# A nanobody against a DUF2147 domain-containing protein

A tryptophan stands out among the strands of this site, on a DUF2147 domain-containing protein from Pseudomonadota. The same surface offers a mixture of aliphatic, aromatic and amide side chains, along with loops that bear an arginine and a pair of consecutive glutamates.

Target sequence: MRFYCLALLAALPAAAHAAEPITGQWVTKEAKAIVTIAPCGGGLLCGKVTKALKPFTEGNGLDIRNPDPALRTRPIVGLTILSGFKDTGRDWRGRIYNPEEGRDYRSILRRLPDGSLEVKGCWGIFCQTQNWKAVR

The binder was a nanobody (VHH), and at each step a script chose substitutions to make in the working design, the best variant up to that point.

Starting sequence: EVQLVESGGGLVQPGGSLTLSCAASGSISKINIMAWYRQAPGKKRELVAEIRRGGRTLYMDSVKGRFTISRDNAKNSVYLQMNSLRAEDTAVYYCAAKGRSGMIFGKYHWGQGTLVTVSS

In silico complex, binder last:
């Protein structure tokens, strides 16, 4: 008398895909500044300029091009430039503020396989991309 | 690469006038910002005036009413009309240009500088 055990193949739930972590310190293009990305509530990430590596000559170090006159005396060091970044499973999506223009843009952040941060800024259908290096 | 070619610097008496010119050339798709900076001996380089592609201007307070920035978008050129010059306006003047991007810390392109000397 042989017992056959019917093995039930449990379907594993599809793993929820989270985007690669982007928190930490990043050296911007041209080694101009350090941006620190950290949680800012509600499951969102924000990025702040935490150090100038080269002088901010384009505004004498201040946020002088901000459309709000009350904000124009803010130092660029300490300024939040990445805001509201949400995990989409593939990347992080939010807004980037460019104090050199006084404008914010739709932005996409993605950790690349080489450990760098892909920073994309989009205006309408046009996008531009920078790669920022992790602080070691 | 983008090149900036400056002209119009020189020696001028107090109360006099000069026009600085700068043309941008090379592989830049659209120049959004054109500007003049200056650096006096022993001082930090400072923004003097800027003009956006749409014509919006920004001036430092000490030059408002005396200096006028203008641009020709078809020629990728910027001009600085400097009137009522003072000894304190003596500096090396630098042309600067930046293309449009949705990005922070984009590359500014700089000219070599042109000397303006205001002296009796």
């Amino acid at each position: 008398m042989r017992f056959y055990c019917l093995a039930l193949l449990a379907a594993l739930p599809a793993a929820a895909h989270a985007a690669e972590p982007i928190t930490g310190q990043w050296v911007t293009k041209e080694a101009k500044a350090i941006v620190t990305i950290a949680p800012c509530g509600g499951g969102l990430l924000c990025g702040k300029v935490t150090k100038a590596l080269k002088p901010f000559t384009e505004g004498n170090g201040l946020d002088i091009r901000n459309p709000d006159p009350a904000l124009r005396t803010r130092p660029i060091v300490g300024l939040t430039i990445l805001s509201g970044f949400k995990d989409t499973g593939r990347d992080w999506r939010g807004r980037i503020y460019n104090p050199e223009e006084g404008r914010d843009y739709r932005s996409i952040l993605r950790r690349l396989p080489d450990g760098s941060l892909e920073v994309k800024g989009c205006w309408g259908i046009f996008c531009q991309t920078q790669n920022w290096k992790a602080v070691r | 690469e983008v090149q900036l070619v400056e002209s119009g610097g020189g020696l001028v008496q107090p109360g006099g006038s000069l026009t600085l010119s700068c043309a941008a050339s090379g592989s830049i798709s659209k120049i959004n910002i054109m500007a003049w900076y200056r650096q006096a001996p022993g001082k930090k380089r400072e923004l003097v005036a800027e003009i956006r592609r749409g014509g919006r201007t920004l001036y430092m307070d000490s030059v408002k009413g005396r200096f006028t920035i203008s641009r020709d978008n078809a020629k990728n050129s910027v001009y600085l009309q400097m009137n009522s010059l003072r000894a304190e306006d003596t500096a090396v003047y630098y042309c600067a240009a930046k293309g449009r991007s949705g990005m922070i810390f984009g590359k500014y392109h700089w000219g070599q500088g042109t000397l303006v000397t205001v002296s009796s």

Every gain, loss and neutral result described here, like every structure, was calculated rather than measured. Residues are numbered sequentially along each chain, without an antibody numbering scheme.

## Ile104→Leu

Ile104→Leu, in the binder's CDR3, left predicted binding about the same. Leucine kept the packing against target Ile81, Asn98, Pro99 and Trp132 and the backbone hydrogen bond to Gln130, losing only Ile96. This largely nonpolar patch seemed indifferent to where the side chain branched. The working design kept isoleucine.

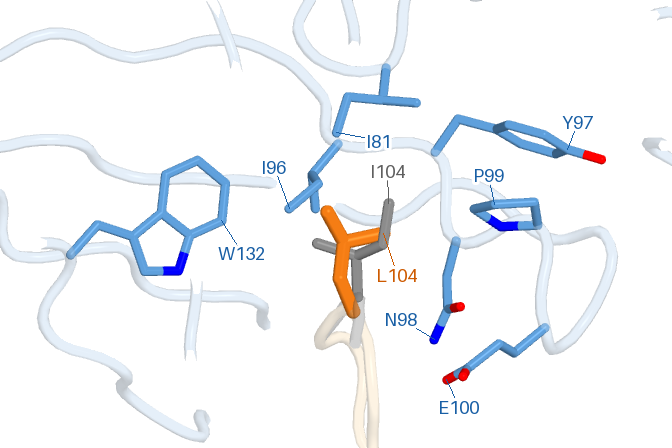
Ile104→Leu, with the old side chain gray, the new one orange, and target residues including Ile81, Ile96 and Trp132 blue. The close-ups each come from a single predicted structure, whose polar contacts are dashed; the text goes by what most predictions agree on, which may be fewer bonds.

## Arg52→Tyr + Arg100→Ser

The calculation strongly disfavored Arg52→Tyr + Arg100→Ser, and the pair was dropped. In CDR2, Arg52 had hydrogen-bonded to the backbone of target Glu101, while Arg100 in CDR3 had rested on target Trp123. Each also lay near a target arginine, but any relief of repulsion was apparently outweighed. The variant could not be placed reliably, leaving the cause unresolved.

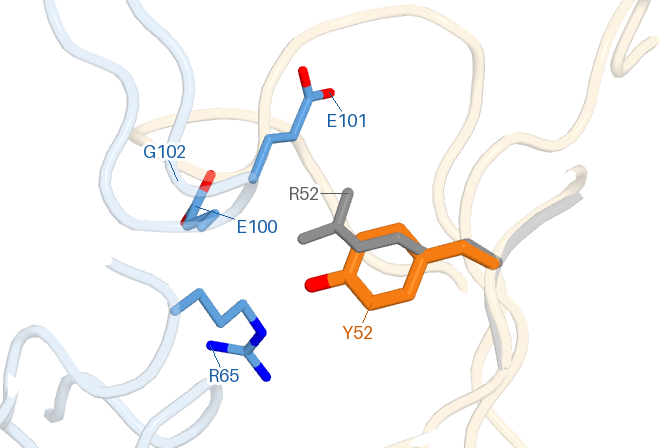
Arg52→Tyr, superimposed on the earlier design's pose, with target Arg65, Glu100 and Glu101.

## Glu50→Gly + Ile104→Leu

Predicted binding was weaker with Glu50→Gly + Ile104→Leu, so neither was kept. Glu50 in CDR2 had packed against target Arg65 and formed a salt bridge with it, which glycine cannot do. No dependable structure emerged, but since the leucine alone had been neutral, removing the glutamate was the likelier cause.

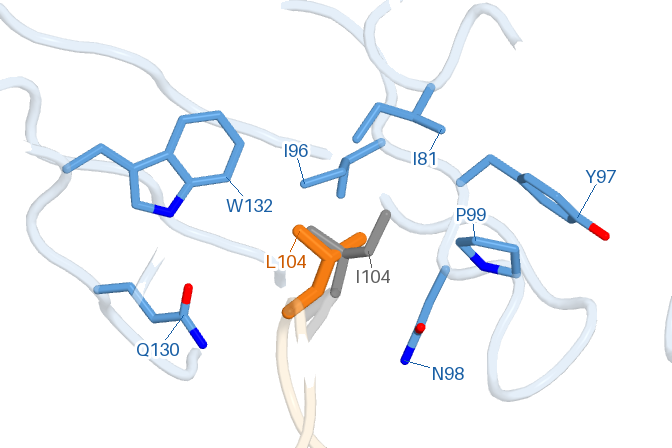
Ile104→Leu among target Ile81, Ile96, Pro99 and Trp132.

## Arg100→Phe + Phe105→Pro

Arg100→Phe + Phe105→Pro had a large negative predicted effect and was discarded. Binder Phe105 had lain against target Thr28, Lys32, Ala33 and Phe56, its backbone hydrogen-bonded to Glu100. Proline lacks both the aromatic ring and a backbone NH, so it may have fitted poorly. However, the variant's placement was uncertain, and losing binder Arg100 from target Trp123 could also have mattered.

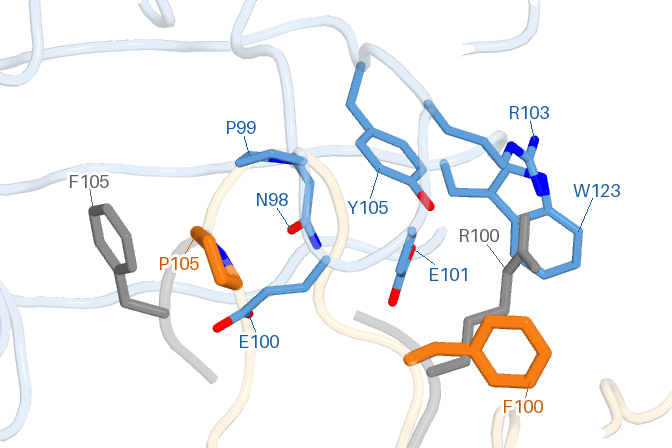
Arg100→Phe + Phe105→Pro, overlaid on the earlier design's pose, with target Glu100, Arg103 and Trp123.

## Arg100→Pro + Met103→Phe

The calculation was indifferent to Arg100→Pro + Met103→Phe, and the working design stood. Proline left target Trp123 and found no consistent partner. Phenylalanine covered the same target strands as methionine, around Val119 and Gln128, and added Ile96, Tyr105 and Thr129. Binder Ser101 lost its backbone hydrogen bond to target Tyr105, so gains and losses may have cancelled.

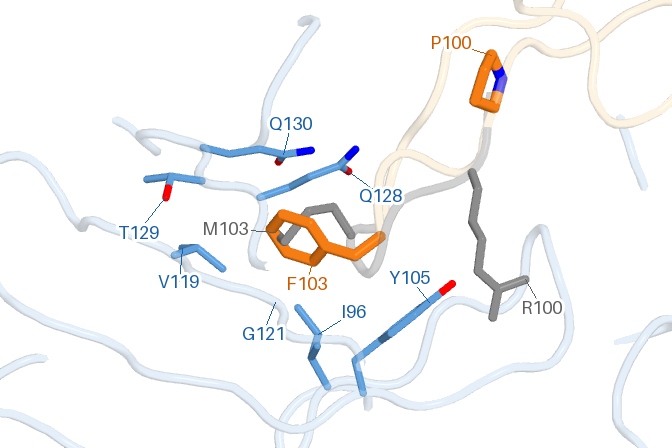
Arg100→Pro + Met103→Phe with target Ile96, Tyr105, Val119 and Gln128.

## Tyr108→Asn

Tyr108→Asn weakened predicted binding and was not retained. This CDR3 tyrosine had packed against target Glu58 and Glu100. Glutamates offer methylene groups as well as charge, and a short amide probably covered them less well than a ring, although the variant gave no trustworthy pose to confirm this.

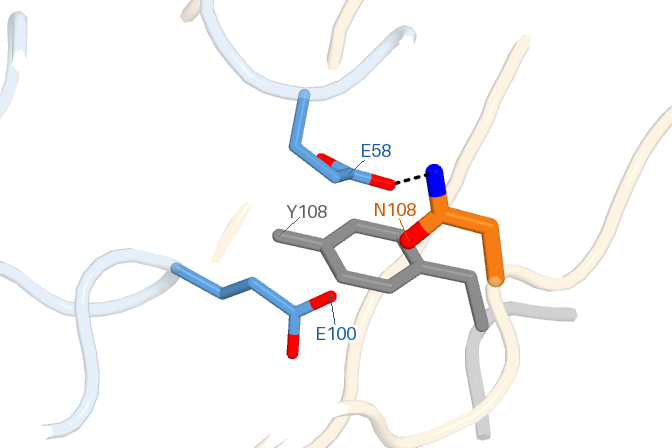
Tyr108→Asn beside target Glu58 and Glu100.

## Arg100→Pro

Alone, Arg100→Pro had an essentially neutral predicted effect and was not adopted. Arginine had combined packing on target Trp123 with a position near the like charge of target Arg103, whereas proline only grazed Glu101 and Gln128. The arginine thus seemed to contribute little overall, which cast suspicion on positions 52 and 105 in the earlier pairs.

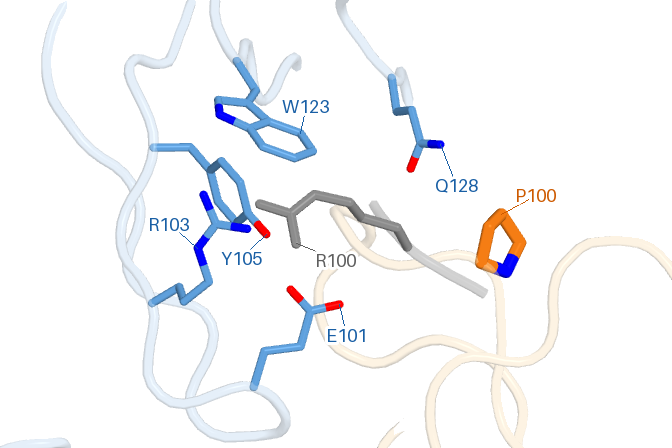
Arg100→Pro with target Glu101, Arg103, Trp123 and Gln128.

## Gly102→Ile

Predicted binding became much stronger with Gly102→Ile, which entered the working design. The CDR3 glycine had only skimmed the target strands. Isoleucine packed against target Tyr105, Gly121, Cys122, Trp123, Phe126 and Gln128, and its backbone hydrogen-bonded to Asn98 and Gln128. Elsewhere, binder Arg52 exchanged its hydrogen bond to the backbone of target Glu101 for a salt bridge. The branched hydrocarbon probably filled a vacant, aromatic-lined hollow while restraining a flexible loop.

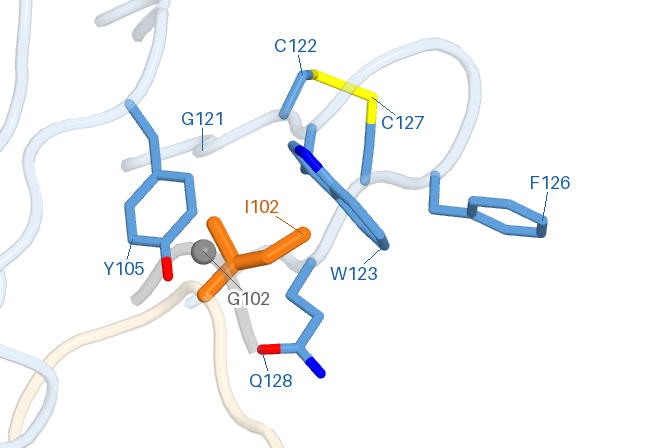
Gly102→Ile among target Tyr105, Gly121, Trp123 and Phe126.

## Lys98→Gln

Lys98→Gln was disfavored by the calculation, and lysine stayed. This CDR3 residue had packed against target Glu100 and formed a salt bridge with Glu101; glutamine made only a hydrogen bond to Glu100. A neutral amide appeared to be a poor replacement for a positive charge facing two carboxylates.

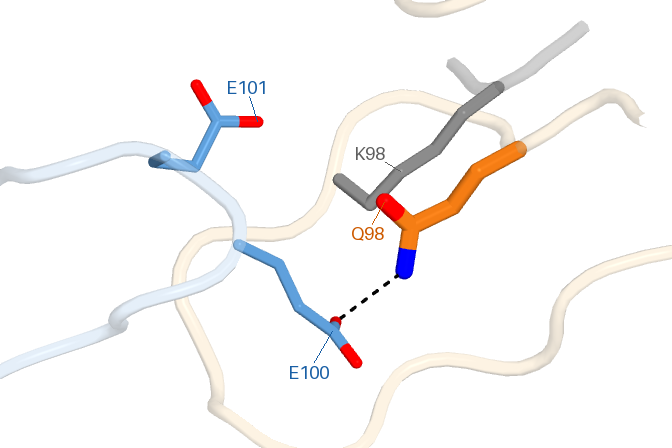
Lys98→Gln facing target Glu100 and Glu101.

## Ile104→Pro + Tyr108→Trp

The predicted effect of Ile104→Pro + Tyr108→Trp was positive, and both were carried forward. Proline remained against target Ile96 and Asn98 but gave up Trp132 and the backbone hydrogen bond to Gln130. Tryptophan kept the contact with target Glu58 and also reached Arg65. An indole can pair well with a guanidinium group, and proline may have stiffened CDR3, but neither substitution was tested alone.

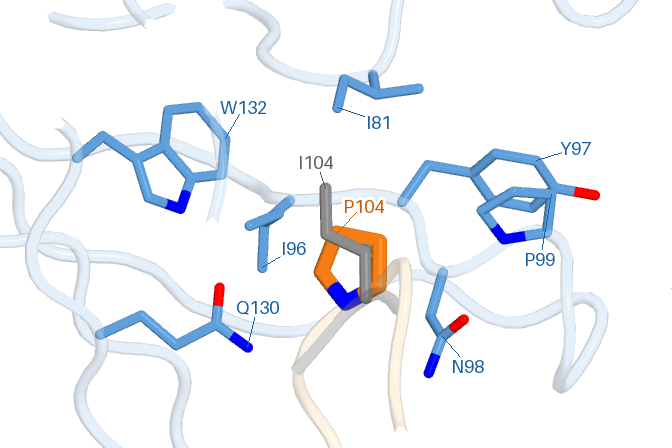
Ile104→Pro with target Ile96, Asn98, Gln130 and Trp132.

## Met103→Phe

Met103→Phe made no appreciable difference to predicted binding, so methionine remained. The ring kept target Val119, Gln128 and Gln130 and added Lys120, Gly121 and Thr129, but lost Ile96 and the backbone hydrogen bond to Gln128. Binder Ile102 also parted from target Trp123, suggesting that the extra bulk merely redistributed contacts.

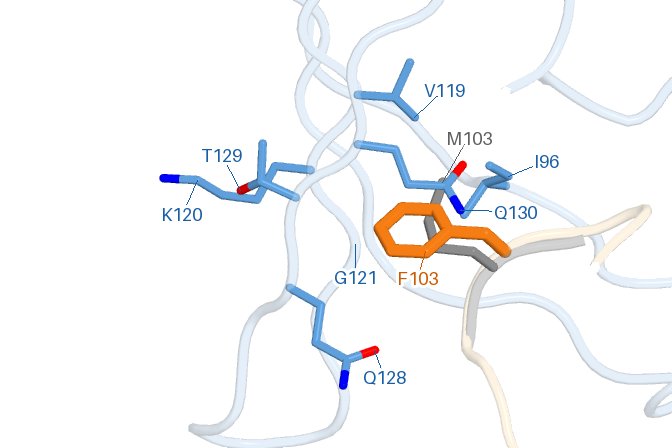
Met103→Phe over target Val119, Lys120, Gln128 and Gln130.

## Met103→Tyr

Met103→Tyr was neither favored nor disfavored, and the working design was unchanged. Tyrosine occupied much the same surface as methionine and hydrogen-bonded to the target backbone at Val119, Gly121, Gln128 and Thr129. The cost of stripping water from polar groups may have offset these bonds, as may the lost salt bridge between binder Lys98 and target Glu101.

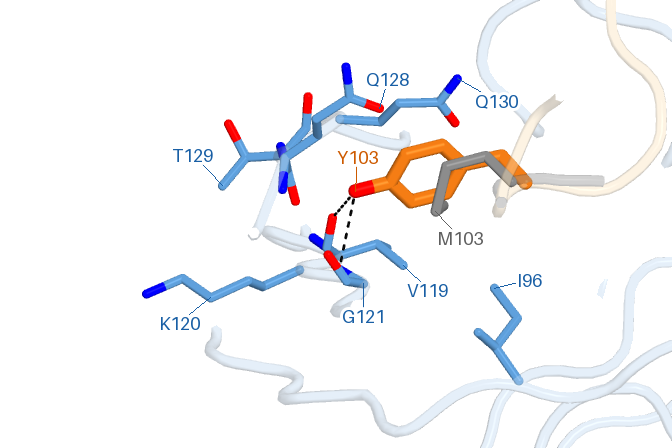
Met103→Tyr over target Val119, Gly121, Gln128 and Thr129.

## Ser101→His + Ile102→Val

With Ser101→His + Ile102→Val, predicted binding was weaker, and the pair was set aside. Histidine preserved the backbone hydrogen bond to target Asn98 but not the one from serine's hydroxyl. Valine, one carbon smaller than isoleucine, kept its other target partners but no longer reached Trp123. Either loss could have been responsible.

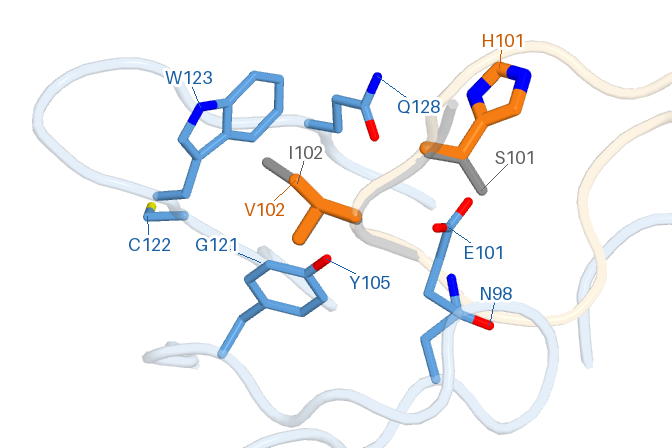
Ser101→His + Ile102→Val with target Asn98, Tyr105 and Trp123.

## Ile102→Lys + Met103→Ser

Ile102→Lys + Met103→Ser was heavily disfavored by the calculation and went no further. Lysine touched target Trp123 and Phe126 but lost the rest of isoleucine's packing and its backbone bonds to Asn98 and Gln128. Serine held on to target Gln128 while abandoning Ile96, Val119 and Gln130. Together, a charge and a small polar group probably suited this nonpolar seat badly.

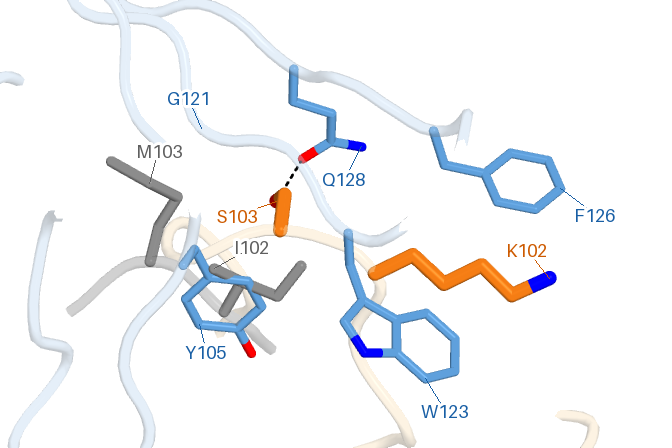
Ile102→Lys + Met103→Ser, with the old binder laid onto the new pose, near target Trp123, Phe126 and Gln128.

## Asn32→Tyr

Predicted binding held roughly steady with Asn32→Tyr in CDR1, which was not kept. Tyrosine packed against target Glu101, where asparagine had made only glancing contact. In possible compensation, binder Arg52 lost its salt bridge to that glutamate, and binder Ser101 and Ile102 each lost a hydrogen bond to target Asn98.

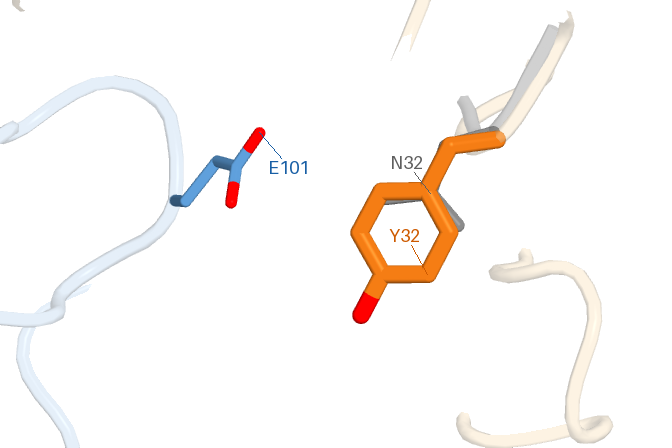
Asn32→Tyr beside target Glu101.

## Asn32→Asp + Ser101→Thr

The calculation favored Asn32→Asp + Ser101→Thr, and both joined the working design. Threonine retained serine's hydrogen bonds to target Asn98 and added a backbone bond to Glu101, while binder Pro104 gained one to target Gln130. The branched side chain may have steadied the loop, though its effect was not isolated. Aspartate sat near the like charge of target Glu101, so its contacts did not explain the gain.

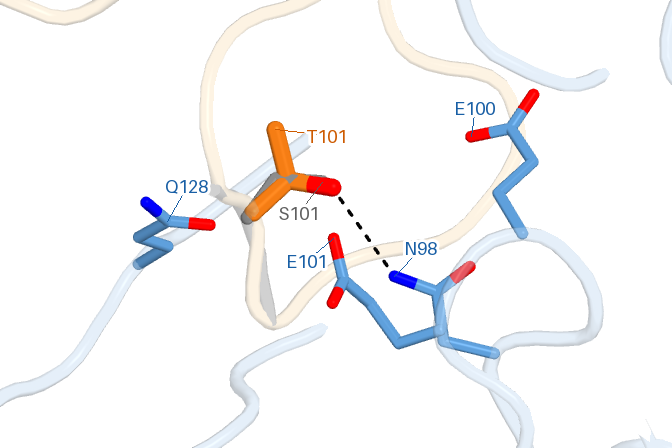
Ser101→Thr with target Asn98, Glu100, Glu101 and Gln128.

## Arg52→Phe

Arg52→Phe made predicted binding much weaker, and arginine was retained. Phenylalanine packed against target Arg65 and removed a like-charge pairing there, but sacrificed the salt bridge to target Glu101 and a hydrogen bond to the backbone of Glu100. Those polar links apparently mattered more than the repulsion, consistent with the earlier pair containing Arg52→Tyr.

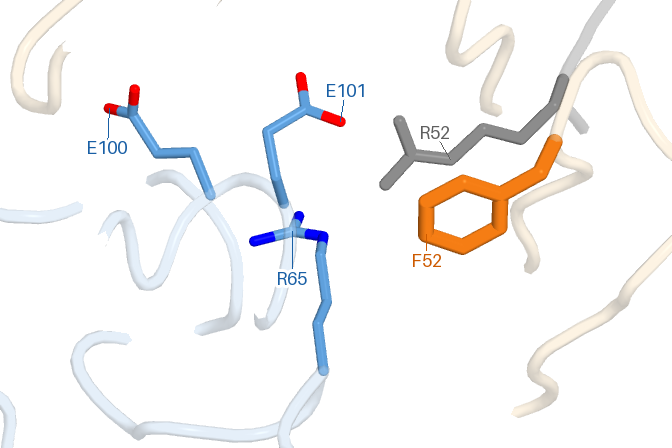
Arg52→Phe with target Arg65, Glu100 and Glu101.

## Leu58→Ser + Phe105→Arg

For Leu58→Ser + Phe105→Arg, the predicted effect was strongly negative, and neither was adopted. Serine in CDR2 lost leucine's contact with target Ile64. Arginine made a backbone hydrogen bond to target Glu100 but reproduced none of phenylalanine's packing against Thr28, Lys32, Phe56 and Ile81. Loss of nonpolar contact was the likely cause, though it could not be apportioned between the two positions.

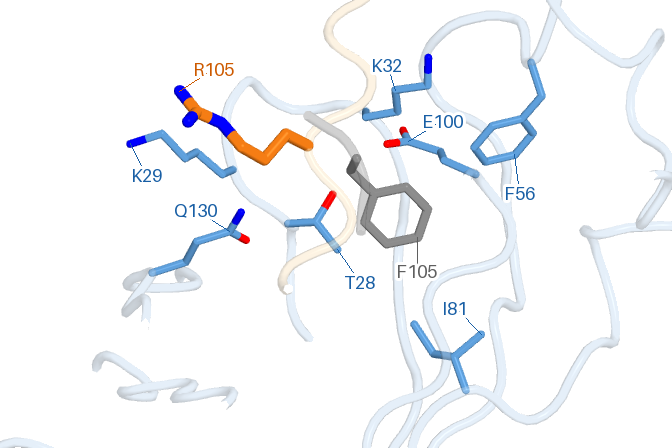
Phe105→Arg among target Thr28, Lys32, Phe56 and Ile81.

## The resulting design

The best design overall carried Asn32→Asp + Ser101→Thr + Gly102→Ile + Ile104→Pro + Tyr108→Trp. Its predicted binding was much stronger than that of the start, and its interface was modelled with confidence.

Final sequence: EVQLVESGGGLVQPGGSLTLSCAASGSISKIDIMAWYRQAPGKKRELVAEIRRGGRTLYMDSVKGRFTISRDNAKNSVYLQMNSLRAEDTAVYYCAAKGRTIMPFGKWHWGQGTLVTVSS

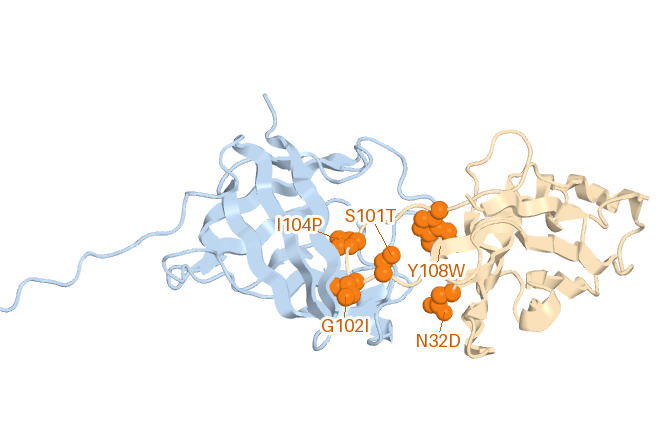
The whole final complex, with the target pale blue, the binder pale orange, and side chains that differ from the start as orange spheres.

## What the target asks of a binder

The predictions favored a CDR3 whose backbone hydrogen-bonded to target Asn98, Gln128 and Gln130 while its nonpolar side chains covered the strands. The clearest preference was for isoleucine at binder position 102, reaching target Trp123. Variants with a small hydroxyl residue at binder position 101, proline at 104, phenylalanine at 105, tryptophan at 108 and leucine at 58 also fared well, although that evidence came from paired substitutions.

At the target's loops, the predictions favored complementary charge: binder Arg52 and Lys98 facing target Glu100 and Glu101, and probably binder Glu50 facing target Arg65. There was more freedom at binder position 100, which tolerated proline, and at 103, where methionine, phenylalanine and tyrosine were about equivalent.

The changes to avoid, by these calculations, were removing those salt-bridging side chains, shrinking the residues at 102 or 108, and putting charged or small polar groups into the nonpolar contacts.